The binder covered a mostly helical surface of a STAS/SEC14 domain-containing protein from Hymenobacter. One stretch of that surface presented leucine, valine and alanine side chains among charged and polar neighbors, and adjoining loops added aspartates and an arginine.

Target sequence: MSYDFDNMWLSVEWRGHQEPGTIQADCELILHYLMEHDGHKLLCDGSDARDGWDGIERWVGQQYFPRLAQAGVQAVAWINPTDLVSKAEILTIVRYATTPYVSVFDCGAQACDWLRQTHLAAYE

Starting binder, a 70-residue minibinder: NREERRRLSEELRPILVAKIRRFMAAEREAERVRREGGDPARLAELEAEVRRLLREMRAIAREMRALEAQ

All structures and outcomes described here were computed, and none was measured in an experiment.

The starting design met the target with two helices. From the first, binder residues R13, L16 and V17 gathered around target L84, while I20 lay against target K87 and F23 against target L91. From the second, binder V50, L54, M57, R58 and A61 ran along the target helix that carries V85, A88, L91, T92, R95 and Y96. Salt bridges joined binder E47 to target R95, binder R62 to target D54, and binder R65 to target D54 and E89. Each variant was built on the working design, meaning the best one up to that point, and was compared with it.

M57V, in the second helix, ranked far lower than the starting design. The methionine had rested against target A88 and L91, and with valine in its place the binder could no longer be positioned reliably. Valine is also nonpolar, but it is shorter and branches next to the backbone, so it probably could not reach across to that patch. M57 was retained.

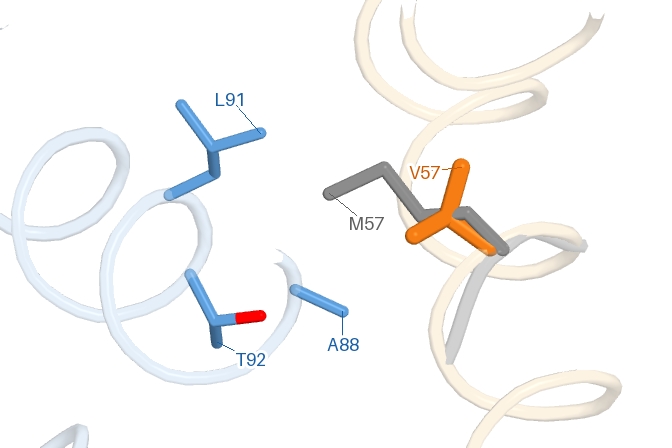
M57V laid onto the earlier design's pose beside target A88, L91 and T92, with the old side chain in gray, the new one in orange and target residues in blue. These views use one predicted model apiece and draw its polar contacts as dashes; the discussion ignores those that don't recur across predictions.

S9Y, early in the first helix, gave a predicted gain. Serine had made no consistent contact with the target, whereas the longer tyrosine just reached target D83 and V85. Elsewhere, binder R65 picked up a contact with target D51. The ring may have helped by covering the edge of the nonpolar patch, although so light a touch explained the gain only in part. S9Y entered the working design.

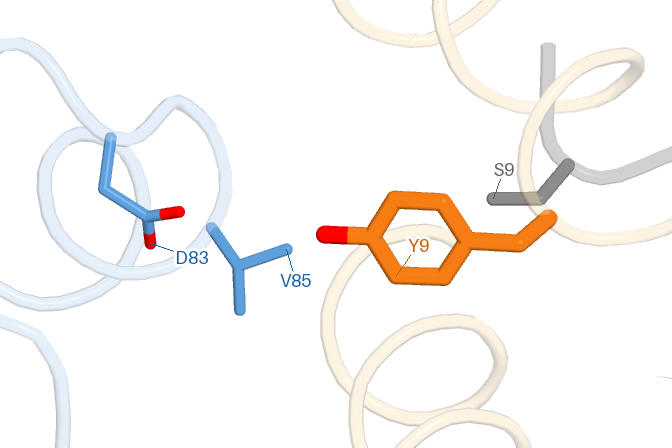
S9Y with target D83 and V85.

L54N/E68V, both in the second helix, left the ranking essentially unchanged. Binder L54 had lain against target T92 and R95; asparagine stayed against R95 and formed a hydrogen bond to T92. Valine at 68 gave up the glutamate's salt bridge to target R50 and found no steady replacement. The bridges from binder E27 and E47 to target R95 also disappeared, as did the contact between binder R65 and target D51. Either the new hydrogen bond offset these losses or the exposed charge pairs were worth little, and the variant could not distinguish the two. Neither substitution was kept.

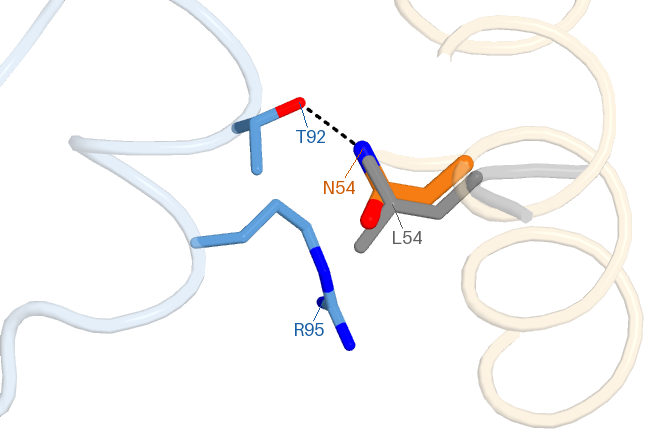
L54N with target T92 and R95.

With A61M, predicted binding was much weaker. The alanine, on the second helix, had sat against target V85, and the methionine variant had no dependable docked arrangement. An alanine in direct contact implies that the two backbones lie close together, so the longer side chain likely had too little room. The working design kept A61.

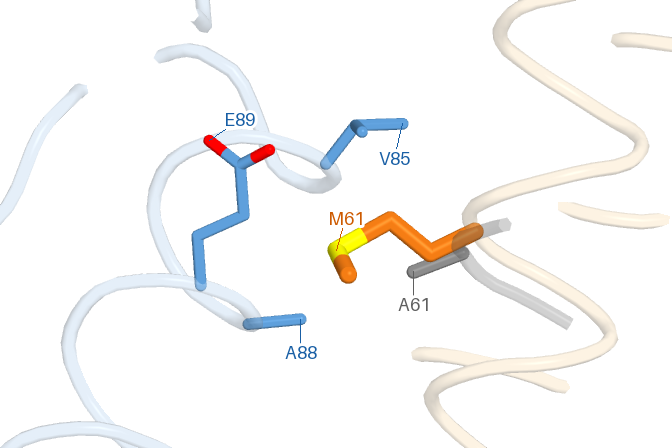
A61M with target V85, A88 and E89.

E27K/E47K was disfavored by the calculation. These glutamates, one on each binder helix, had both formed salt bridges with target R95, and neither lysine held a steady contact. The same bridges had vanished in L54N/E68V without a net cost, which suggested that placing positive charge near the arginine mattered beyond simply losing the pairing. The separate effects of the two reversals were unknown, and both were dropped.

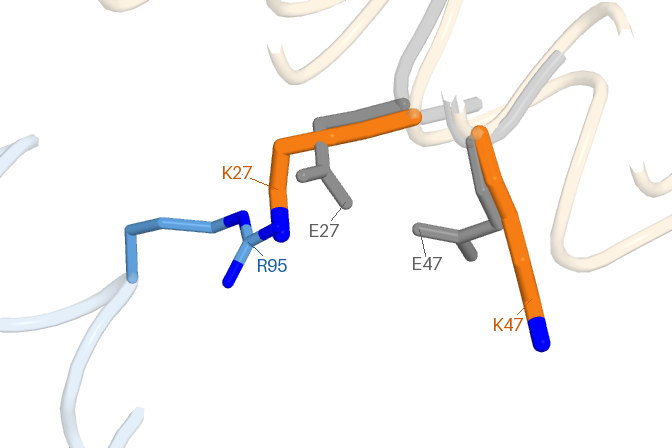
E27K/E47K with target R95.

M64D, toward the end of the second helix, produced a large predicted loss. In the working design, the methionine lay against target V85. With aspartate, the placement of the whole binder became uncertain. A short, charged side chain would both uncover the valine and be costly to shield from water, and either effect could have contributed. M64 stayed.

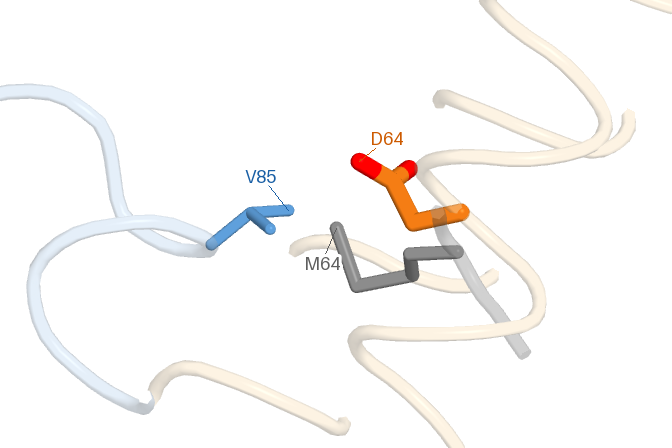
M64D with target V85.

The predicted effect of I20V, in the first helix, was strongly negative. The isoleucine had made only light contact with target L84, K87 and L91, yet shortening it by one carbon left the complex without a well-defined arrangement. Those light contacts did not account for the size of the effect. The extra carbon may have filled space between the target and the binder's own core. The substitution was discarded.

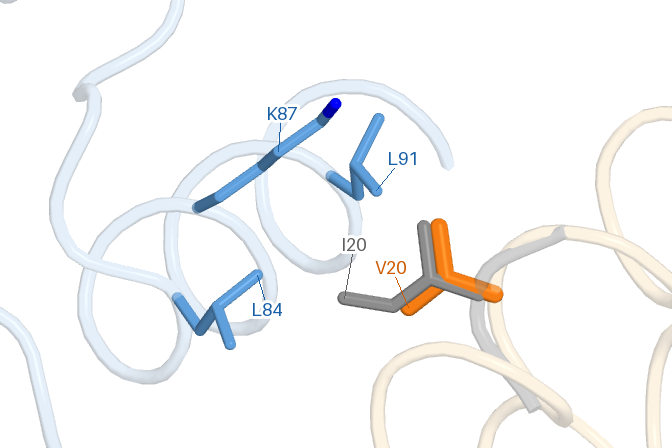
I20V laid onto the earlier design's pose, with target L84, K87 and L91.

L16I, one turn earlier on the same helix, ranked about level with the working design. Leucine had contacted both target L84 and V85, while isoleucine kept only L84. The two side chains share their size and nonpolar character, and the site appeared to tolerate the difference in branching. With no advantage to the change, L16 remained.

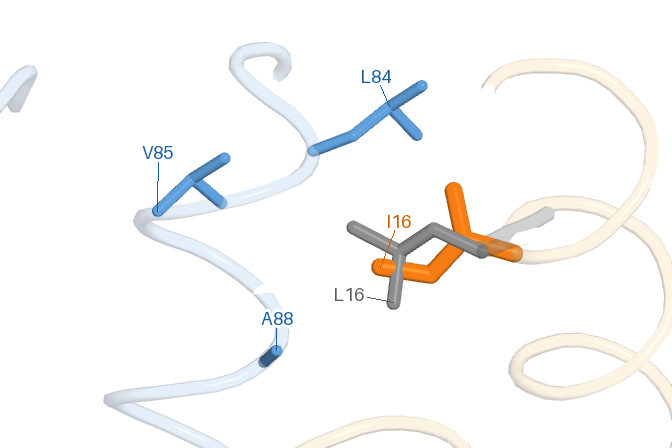
L16I with target L84, V85 and A88.

L16D ranked far below the working design. The leucine's contacts with target L84 and V85 gave way to a model in which the binder had no reliable position. Aspartate branches at the same carbon as leucine but carries a charge that these two target side chains cannot satisfy. Read together with L16I, this suggested that position 16 depended more on nonpolar character than on exact shape. The aspartate was not carried forward.

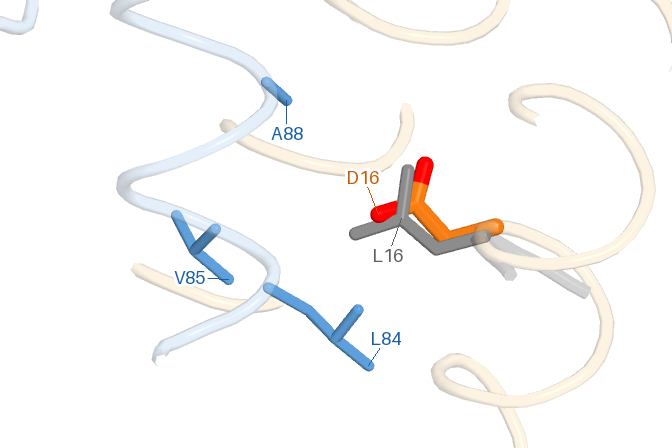
L16D laid onto the earlier design's pose, with target L84, V85 and A88.

For R13M/F23Y, both in the first helix, predicted binding was weaker. Binder R13 had leaned against target L84, and F23 had grazed target L91. The variant was not placed with enough certainty to read new contacts. Methionine removed a charge at the rim, and tyrosine added a hydroxyl near a nonpolar target residue, but the loss could not be assigned to either alone. Both original residues were retained.

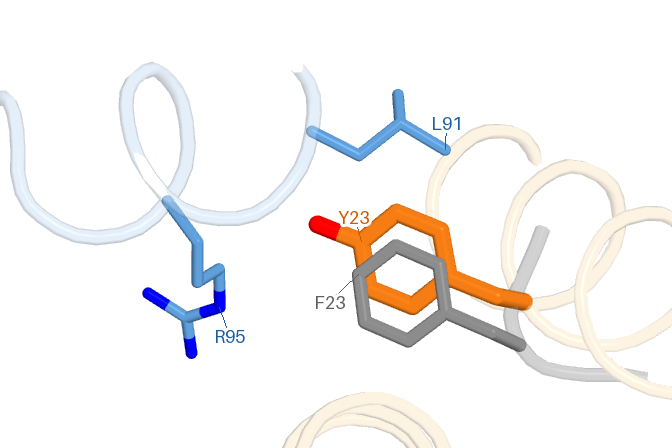
F23Y with target L91 and R95.

M24Q, also in the first helix, was favored by the calculation. Methionine had had no stable contact with the target, whereas glutamine settled against target L91. The salt bridge from binder E27 to target R95 was lost, another sign that it was dispensable. Glutamine may have suited this border position because its methylene groups can lie against a leucine while its amide stays in water. The working design now carried S9Y/M24Q.

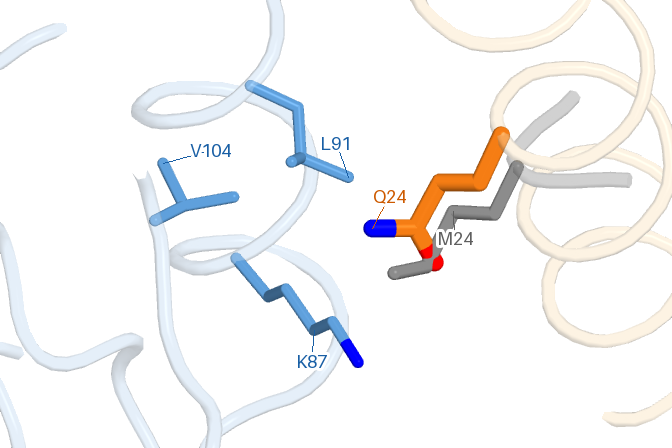
M24Q with target K87, L91 and V104.

Y9W gave a predicted loss. The tyrosine had brushed target V85, and tryptophan made no lasting contact at all. Since tyrosine had outranked both the smaller serine and this larger ring, size alone was not the explanation. Its particular shape or its hydroxyl may have fitted the edge of the site better. Y9 was kept.

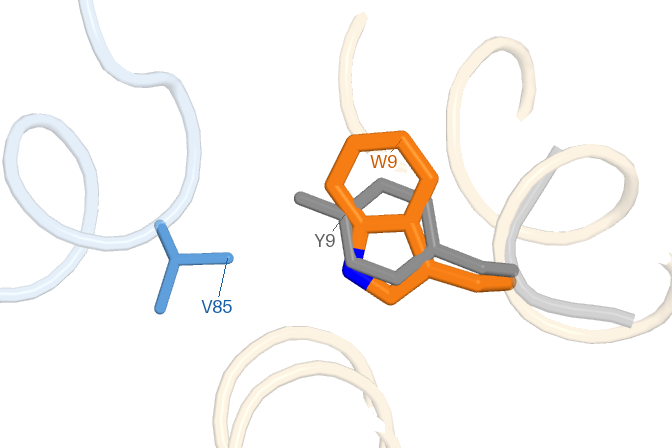
Y9W with target V85.

V17K/R62H, with one substitution on each helix, ranked higher than the working design. Lysine at 17 preserved the valine's contact with target L84, presumably through the nonpolar part of its chain. Histidine at 62 replaced the arginine's salt bridge to target D54 with a glancing contact. Elsewhere, binder I20 gained a firmer contact with target K87, and binder F23 with target L91. Closer seating of the first helix may have outweighed the lost bridge, although neither substitution was tested alone. Both joined the working design.

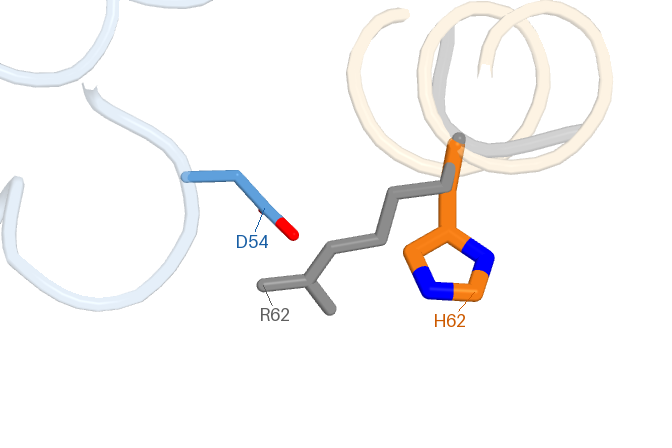
R62H with target D54.

The predicted effect of Y9T/F23V was negative, and large. Binder Y9 had lightly touched target D83 and V85, and F23 had lain against target L91 and R95; neither smaller replacement kept a steady contact. The second helix was affected too. Binder L54 lost its contact with target T92, binder R58 lost its hydrogen bond to target Y96, and binder R51 came close to the like-charged target R95. Removing both rings probably let the binder shift, though the share of each was unresolved. The pair was set aside.

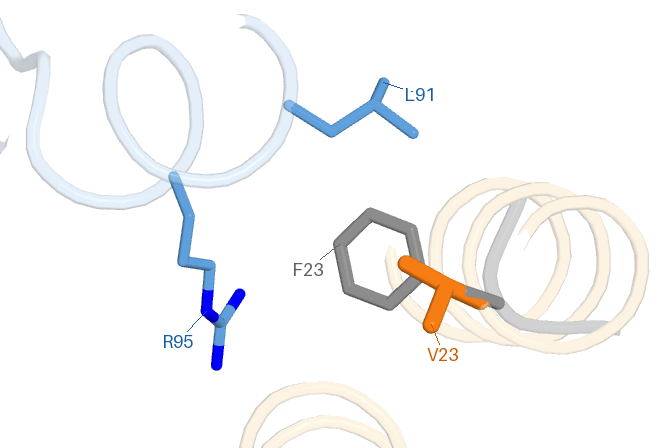
F23V with target L91 and R95.

V50Q/A61T, in the second helix, was heavily disfavored by the calculation. Binder V50 had rested against target R95, and A61 had lain just within reach of target V85 and A88. The variant yielded no trustworthy docking. Crowding by the branched threonine would be consistent with A61M, but replacing the nonpolar valine with glutamine could also have been responsible. Neither change was adopted.

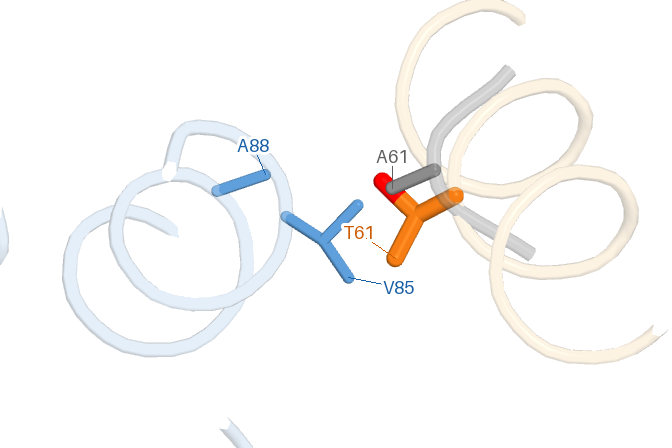
A61T laid onto the earlier design's pose, with target V85 and A88.

I20K/E27L, in the first helix, brought a large predicted loss. Binder I20 had been seated against target L84 and K87, while E27 had only skimmed target R95. Again the binder's position was left uncertain. Lysine at 20 would bring a positive charge next to K87 and remove the isoleucine shape that valine had also failed to replace. That made it the likelier cause, though E27L was never tested separately. The working design stayed as it was.

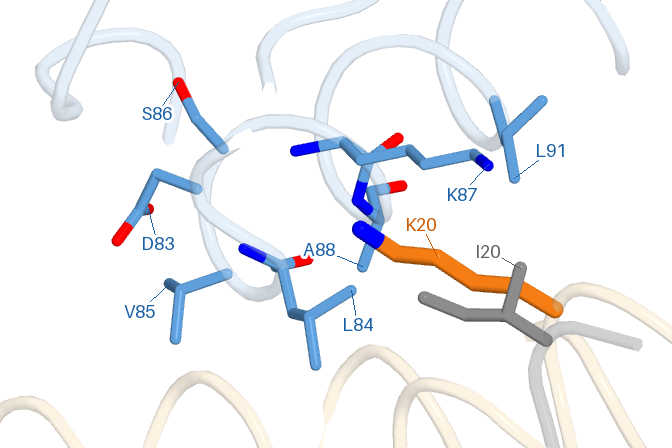
I20K laid onto the earlier design's pose, with target D83, L84, V85, S86, K87, A88 and L91.

The best design overall carried S9Y/V17K/M24Q/R62H. It ranked far higher than the starting design, and its interface was predicted with confidence.

Final sequence: NREERRRLYEELRPILKAKIRRFQAAEREAERVRREGGDPARLAELEAEVRRLLREMRAIAHEMRALEAQ

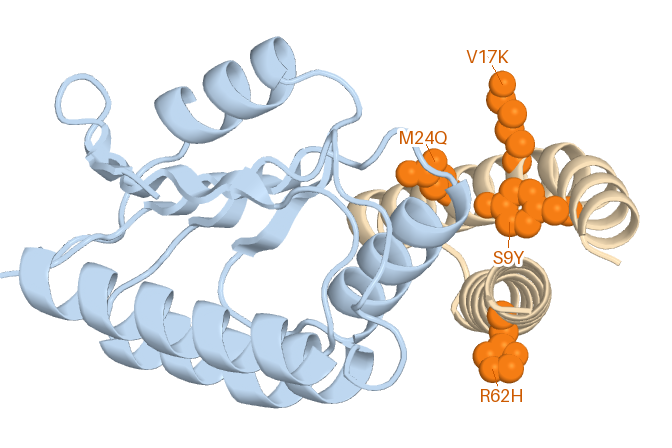
The whole final complex, with the target in pale blue, the binder in pale orange and the side chains that differ from the start as orange spheres.

For this target, the predictions favored close nonpolar coverage of target L84, V85, A88 and L91. On the binder, that meant leucine or isoleucine at 16, isoleucine at 20, methionine at 57 and 64, and a small alanine at 61. Phenylalanine at 23 belonged to the same group, although it was only ever changed alongside another residue. At the border, the calculation preferred tyrosine at 9, glutamine at 24, and lysine at 17 paired with histidine at 62.

Around this center, the final model placed binder E47 and V50 against target R95, L54 and R58 against target T92 with a hydrogen bond from R58 to target Y96, R65 with target D54 and E89, and E68 with target R50. Several peripheral salt bridges could be lost without a net predicted penalty, so they appeared to matter less than the nonpolar fit. The predictions argued against aspartate facing target L84 or V85, shortening binder residue 20 or 57 to valine, added bulk at 61, tryptophan at 9, and a pair of lysines in place of the glutamates near target R95.